Interviewer: A methionine sits among the greasy side chains of this site, with charged residues close by. The target is a co-chaperone DjlA N-terminal domain-containing protein from Rothia, possibly just one domain of it.

Its sequence is: MGVIPFGAIAEGGSFEYGDSHWELRGLQESYDAAEAFTVGTSSVKIPPIQAMMVLKIIAWGERTFPTDCTDFYHLLVAACKIADEDGTLRESEMWDSYTIVELCEGNPQLIAAVIQSQRLRNIFEGEAADRCREILSDIDARENFIAMALREQRDETVIANDRKLCEAFITGLELVS

The starting 69-residue minibinder is: NIILFFKIINLIVEFFKLIYIYQQLKKKGKNKKDKKKKKKIKKKILKFIKIFKGPSKYFKILIKDVLND

How do they meet?

Designer: The binder's first helix lies across that methionine, target Met52, while a loop and the third helix cover neighbouring patches. Every structure and binding change here is a computer's prediction, not an observation.

Interviewer: The first round mutates binder isoleucine 8 to alanine, glycine 54 to asparagine and tyrosine 58 to aspartate. Ile8 touches target Val44 and Ile46, and Gly54 grazes Phe37. Tyr58 meets target Ile49 and Ile82 and hydrogen-bonds to the Pro47 backbone. What happens to affinity?

Designer: Predicted affinity holds steady, so the parent sequence, our best so far, stays. Ala8 keeps target Val44, and Asp58 keeps Ile82 but nears the like-charged Asp86. The contacts don't explain why the losses cost so little.

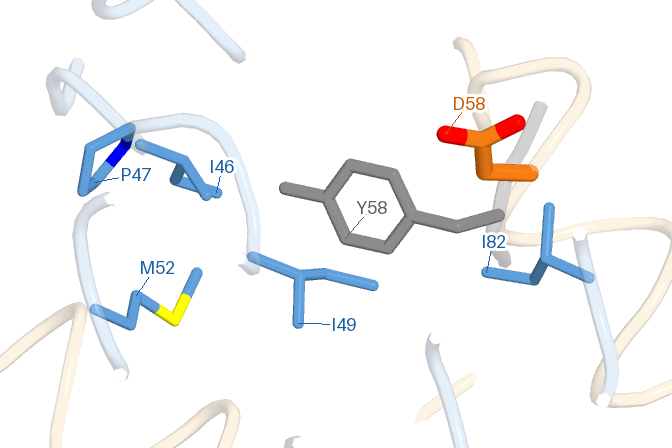
Tyrosine 58 to aspartate near target Pro47, Ile49 and Ile82, with the old side chain gray, the new one orange and the target blue. The close-ups each come from a single predicted structure, whose polar contacts are dashed; a bond that most other predictions lack is treated as absent in the text.

Interviewer: Next are lysine 17 to leucine and tyrosine 58 to glutamate. Lys17 lies against target His74 and salt-bridges Asp71. Does this match, exceed or fall short of the parent?

Designer: Predicted binding falls far short, with no reliable placement. Since an acid at 58 was just tolerated, I suspect the lost salt bridge, though neither mutation is isolated.

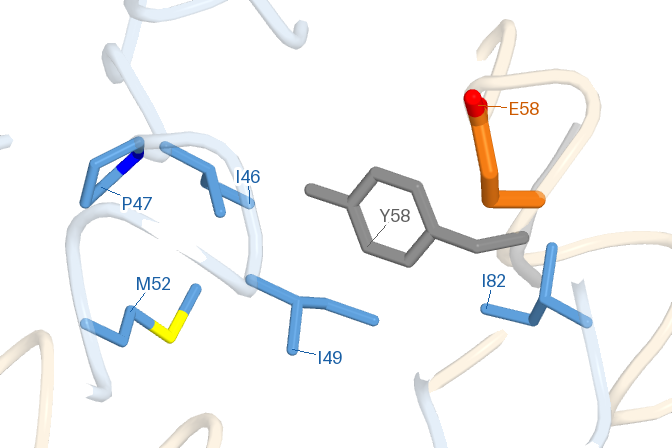
Tyrosine 58 to glutamate, with target Pro47, Ile49 and Ile82.

Interviewer: Now asparagine 1 to serine and glutamine 23 to aspartate. The old residues only brush target Val3 and Lys81, respectively. Which binds more tightly, variant or parent?

Designer: The variant, by prediction, and it becomes the parent sequence. Ser1 makes no lasting contact, while Asp23 salt-bridges target Lys81. That charge pairing is the likelier contributor.

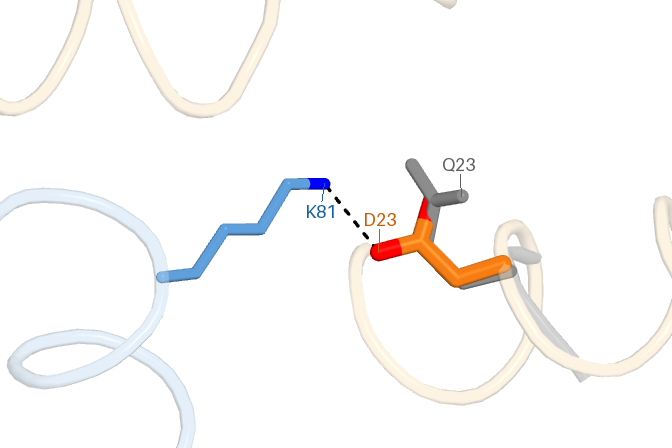
Glutamine 23 to aspartate, beside target Lys81.

Interviewer: Take isoleucine 3 to glutamate, tyrosine 58 to serine and phenylalanine 59 to isoleucine. In this parent, Ile3 is free of the target, Tyr58 touches its Ile49 and Ile82, and Phe59 its Ile46. How does affinity change?

Designer: Predicted affinity falls. Glu3 stays free, Ser58 keeps only target Ile82, and Ile59 loses hold. Removing neighbouring rings may leave this hydrophobic patch poorly covered.

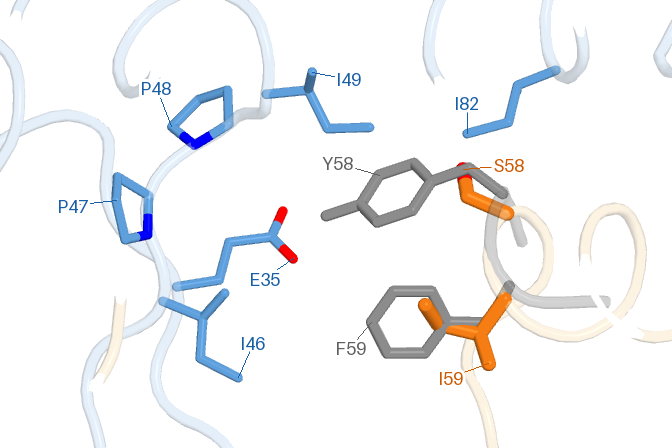
Tyrosine 58 to serine and phenylalanine 59 to isoleucine, near target Ile46, Ile49 and Ile82.

Interviewer: Aspartate 23 to asparagine comes with leucine 62 to phenylalanine. Asp23 pairs with target Lys81, and Leu62 rests against Ala78, Lys81 and Ile82. Is the parent's binding retained?

Designer: It falls short in the prediction. Phe62 keeps the same partners, but neutral Asn23 loses the salt bridge. That fits a role for the charge, although the bulkier ring could also cost something.

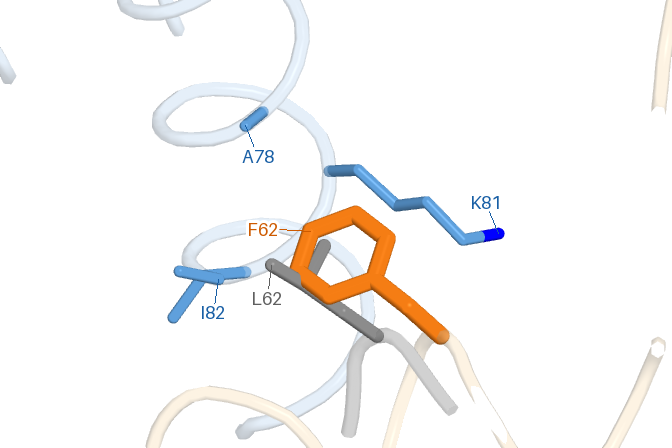
Leucine 62 to phenylalanine, against target Ala78, Lys81 and Ile82.

Interviewer: Consider isoleucine 9 to valine, phenylalanine 16 to leucine and tyrosine 20 to alanine. Ile9 touches target Pro47 and Met52, and Phe16 touches Ile49, Leu75 and Ala78. Tyr20 meets target His74 and hydrogen-bonds to Tyr73 and Gln153. Which design binds better?

Designer: The parent, by a large predicted margin. Val9 keeps its partners, but Leu16 trades target Ile49 for His74, and Ala20 merely skims His74. Shrinking these aromatics together probably strips too much from the helix's binding face.

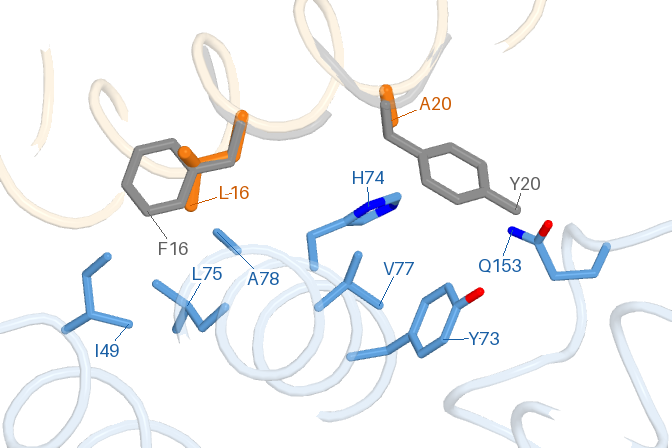
Phenylalanine 16 to leucine and tyrosine 20 to alanine, with target Ile49, Tyr73, His74, Leu75 and Gln153.

Interviewer: What do leucine 4 to tyrosine and isoleucine 51 to valine do? Leu4 has no regular partner, and Ile51 grazes target Val39.

Designer: Predicted affinity drops. Tyr4 finds no partner, and Val51 only brushes target Thr38, Val39 and Gly40. Binder Lys64 loses its salt bridge to target Glu85, but the local contacts offer little explanation.

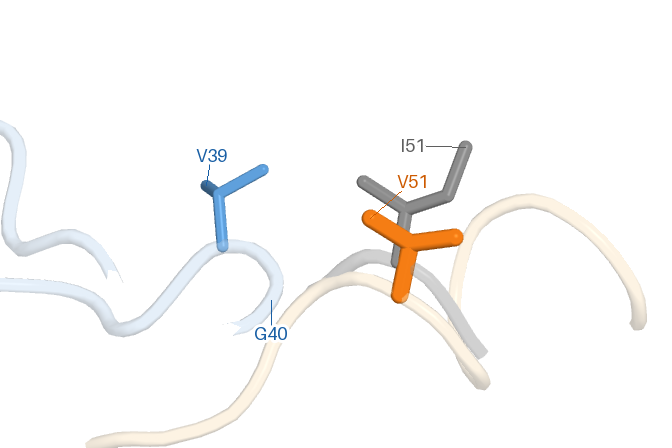
Isoleucine 51 to valine, near target Val39 and Gly40.

Interviewer: Then isoleucine 9 to glutamate, isoleucine 12 to serine and proline 55 to arginine. Both isoleucines touch target Met52, with Ile9 also on Pro47 and Ile12 on Ile46. Pro55 skims target Phe37. How does this measure up?

Designer: Far short in predicted binding, and the model cannot settle on an arrangement. Burying a charge and a hydroxyl against greasy surface is probably costly, though Arg55 may contribute.

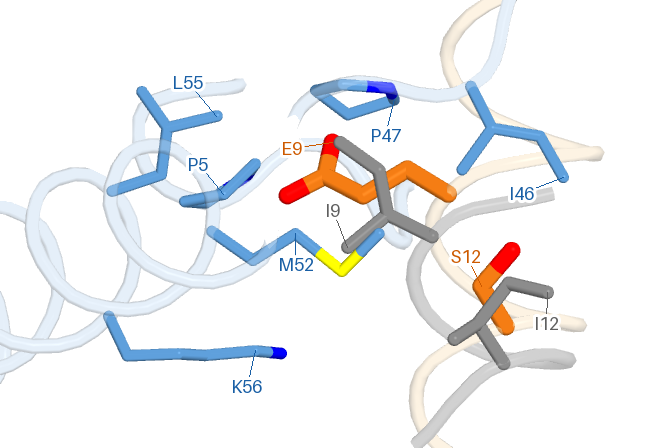
Isoleucine 9 to glutamate and isoleucine 12 to serine, around target Ile46, Pro47 and Met52.

Interviewer: Now isoleucine 12 to alanine, over target Ile46 and Met52, with lysine 17 to leucine. In this parent, Lys17 touches target His74 and salt-bridges Glu152. Which is tighter?

Designer: The parent is predicted to be far tighter, and the variant has no trustworthy placement. Alanine probably leaves a gap, and leucine cannot pair with an acid. Either could be responsible.

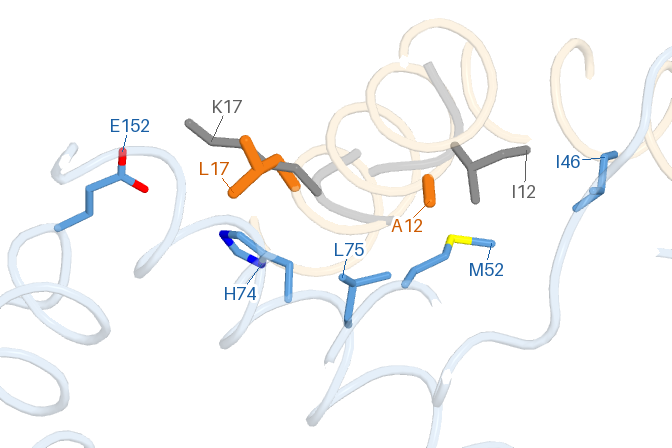
Isoleucine 12 to alanine and lysine 17 to leucine, overlaid on the parent's pose, with target Ile46, Met52, His74 and Glu152.

Interviewer: Phenylalanine 6 to methionine joins tyrosine 58 to serine. The binder's Phe6 touches the target's Phe6, Leu27 and Leu55, while Tyr58 covers target Ile49 and Ile82. What is the effect?

Designer: Predicted affinity goes down. Met6 only grazes target Leu27, and Ser58 again loses Ile49. A flexible chain may fill that hydrophobic corner less well than a ring, but the mutations aren't separated.

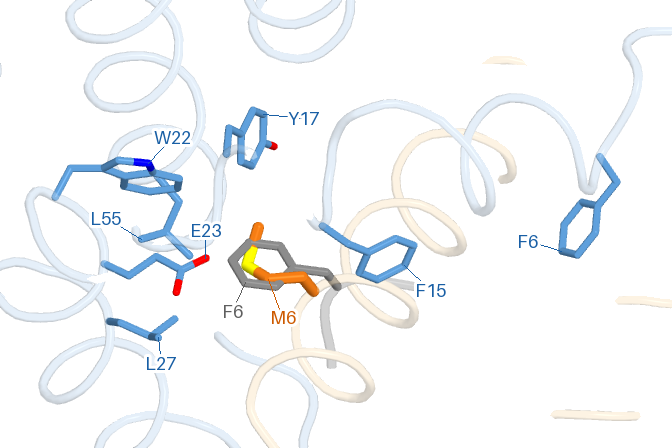
Phenylalanine 6 to methionine, near target Phe6, Leu27 and Leu55.

Interviewer: Try phenylalanine 59 to leucine, at target Ile46, with leucine 62 to phenylalanine, at target Ala78, Lys81 and Ile82. Does binding keep up?

Designer: It is predicted to fall short. Phe62 keeps those neighbours, while Leu59 disengages, as isoleucine did. Position 59 may need a ring's reach, though Phe62 also appeared in an earlier weaker variant.

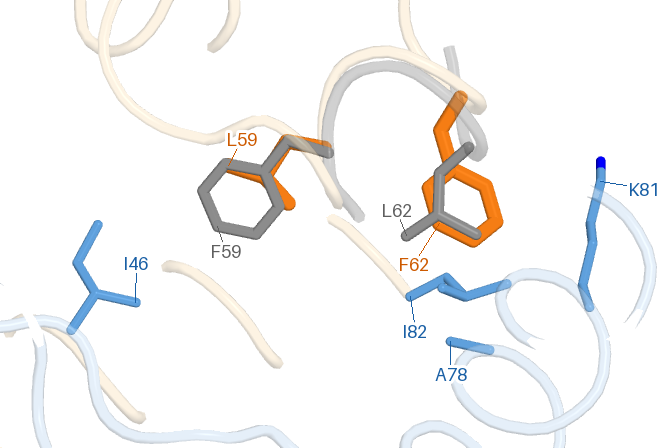
Leucine 62 to phenylalanine and phenylalanine 59 to leucine, with target Ile46, Ala78, Lys81 and Ile82.

Interviewer: And isoleucine 3 to tryptophan with phenylalanine 59 to tyrosine? Ile3 is unengaged, and Phe59 touches target Ile46. Which design is favored?

Designer: Neither; predicted binding looks equivalent, so the parent stays. Trp3 brushes target Val3, and Tyr59 switches to Ile49. Keeping a ring seems to preserve useful packing.

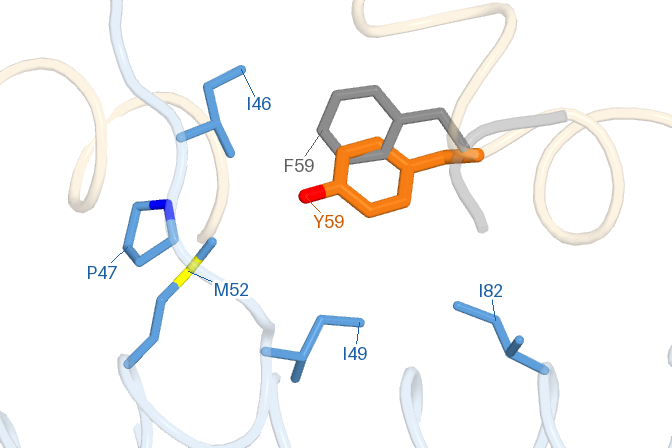
Phenylalanine 59 to tyrosine, near target Ile46 and Ile49.

Interviewer: Next come isoleucine 9 to valine, isoleucine 51 to leucine and phenylalanine 59 to tyrosine. The old residues meet target Pro47 and Met52, Val39 lightly, and Ile46, respectively. Where does affinity go?

Designer: Predicted affinity is about level, and the parent stands. Val9 and Leu51 keep their partners, and Tyr59 again takes target Ile49. Valine's tolerance suggests the earlier large loss came mainly from positions 16 and 20.

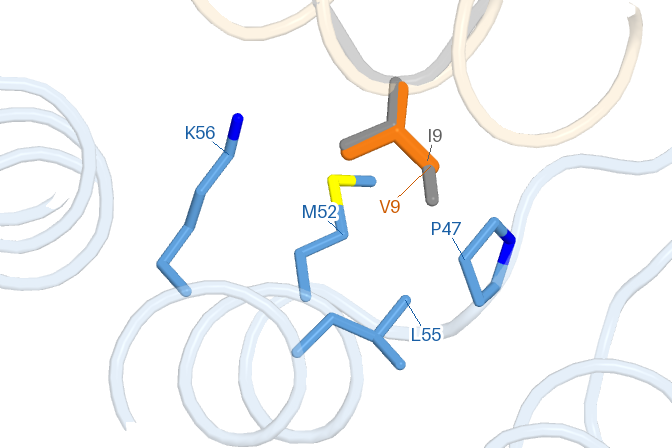
Isoleucine 9 to valine, against target Pro47 and Met52.

Interviewer: Now isoleucine 3 to glutamate, asparagine 10 to aspartate and proline 55 to valine. Ile3 has no partner, Asn10 hydrogen-bonds to target Lys56, and Pro55 grazes Phe37. Above, level with or below the parent?

Designer: Far below in predicted binding, with no dependable complex to inspect. Losing proline might loosen the loop, or the added acids might be unwelcome. I can't assign the cause.

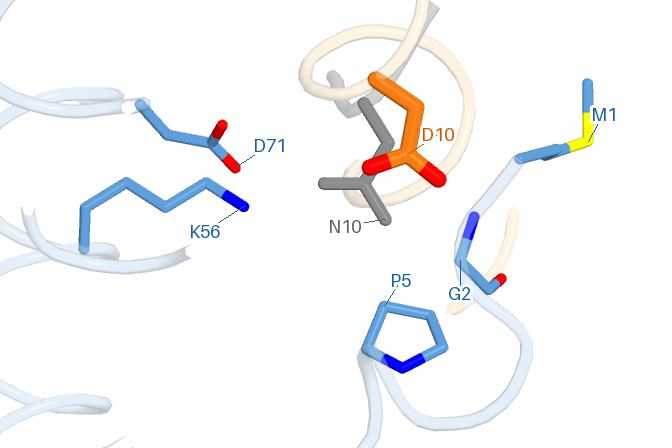
Asparagine 10 to aspartate, overlaid on the parent's pose, near target Lys56 and Asp71.

Interviewer: Compare isoleucine 8 to alanine plus tyrosine 58 to serine with the parent. Here Ile8 touches target Val44, and Tyr58 touches Ile49 and Ile82.

Designer: The parent is predicted to bind more tightly. Ala8 keeps target Val44, while Ser58 loses Ile49. Every Ser58 variant has been weaker, but always with other mutations, and Asp58 was tolerated, so ring loss alone doesn't explain it.

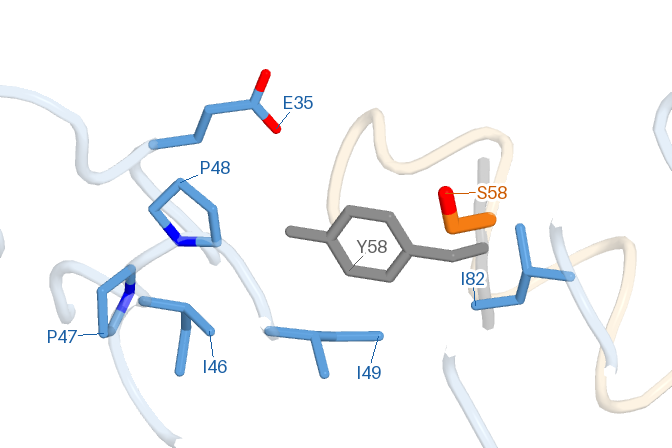
Tyrosine 58 to serine, with target Ile49 and Ile82.

Interviewer: Take asparagine 10 to aspartate, glycine 54 to glutamine and serine 56 to proline. Asn10 hydrogen-bonds to target Lys56, Gly54 skims Phe37, and Ser56 rests against that ring. How does affinity respond?

Designer: Predicted affinity rises, making this the parent sequence. Asp10 salt-bridges target Lys56, despite the like-charged Asp71 nearby. Gln54 still skims target Phe37, while Pro56 touches both Phe37 and Ile46 and may stiffen the loop. Credit can't be divided, but Asp10 alone seems unlikely to explain the earlier collapse.

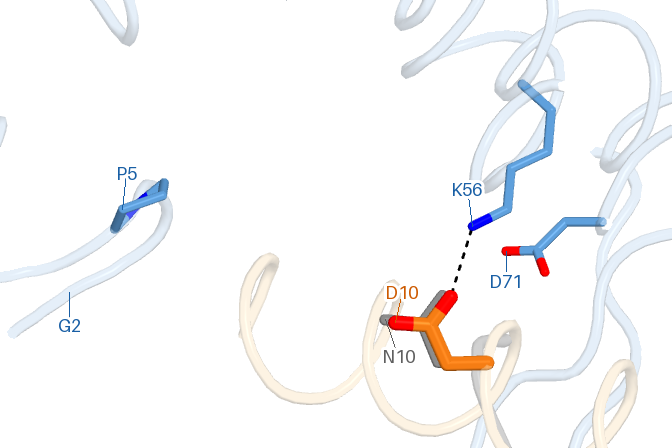
Asparagine 10 to aspartate, with target Lys56 and Asp71.

Interviewer: Then phenylalanine 5 to serine and isoleucine 61 to leucine. Phe5 nestles among target Leu27, Ser30, Tyr31, Lys45 and Pro47, and Ile61 meets Ile82, Glu85 and Asp86. Is binding maintained?

Designer: It falls short in the model. Ser5 merely brushes target Gly2 and Val3, and Leu61 loses Ile82. Emptying the ring's pocket is probably the larger cost.

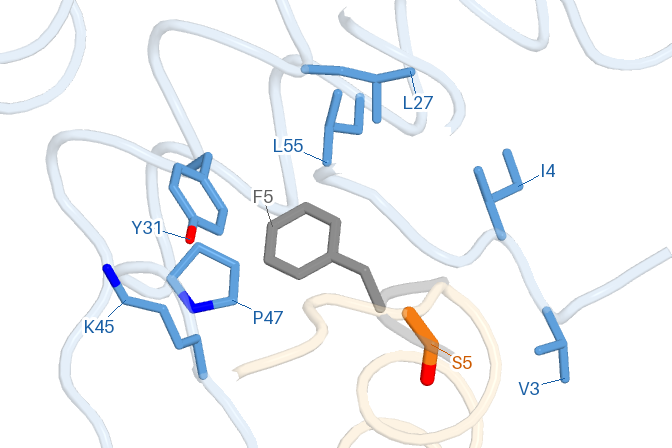
Phenylalanine 5 to serine, near target Leu27, Tyr31, Lys45 and Pro47.

Interviewer: Consider tyrosine 20 to leucine and lysine 53 to serine. Tyr20 touches target His74 and Val77 and hydrogen-bonds to Tyr73 and Gln153. Lys53 shares a backbone hydrogen bond with target Thr38. Which binds more tightly?

Designer: Neither; they are predicted to be about equal, and the parent stays. Ser53 keeps the backbone bond, which needs no particular side chain. Leu20 retains only target Tyr73, but binder Gln24 now hydrogen-bonds to Gln153, perhaps compensating.

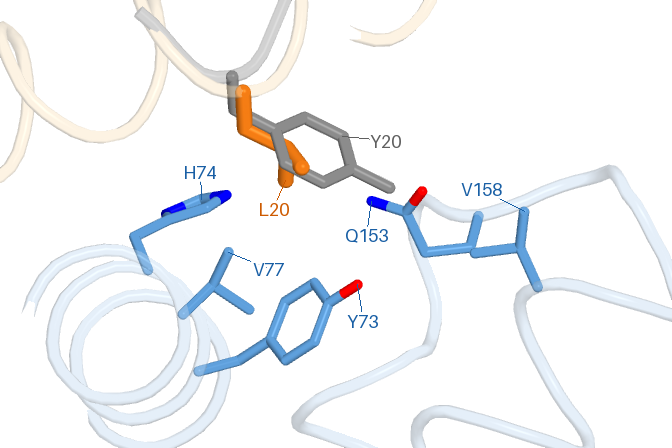
Tyrosine 20 to leucine, with target Tyr73, His74, Val77 and Gln153.

Interviewer: Which design is best overall?

Designer: The one carrying Ser1, Asp10, Asp23, Gln54 and Pro56. It is predicted to bind far better than the start, with a confidently modelled interface.

Its sequence is: SIILFFKIIDLIVEFFKLIYIYDQLKKKGKNKKDKKKKKKIKKKILKFIKIFKQPPKYFKILIKDVLND

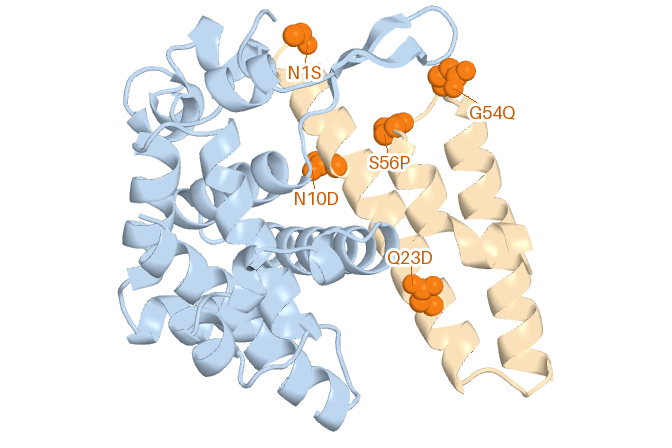
The whole final complex, with the target pale blue, the binder pale orange and side chains that differ from the start as orange spheres.

Interviewer: What does this target want from a binder?

Designer: Judging from grouped mutations, the predictions favor a hydrophobic first helix: rings at binder positions 5 and 6 by target Leu27, branched side chains at 9 and 12 over Met52, and phenylalanine at 16 by Ile49 and Leu75. Tyrosine or leucine suits 20. Alongside, they favor complementary charges, with Asp10 facing target Lys56, Lys17 facing Asp71 and Asp23 facing Lys81.

Beyond that helix, they favor Phe52 and Pro56 against target Phe37 and Ile46, an aromatic at 59, and keeping Tyr58, Ile61 and Leu62 around target Ile82. They discourage a charge at 9, small residues at 5 or 12, leucine at 17, shrinking 16 and 20 together, and, less certainly, serine at 58, phenylalanine at 62 or replacing Pro55.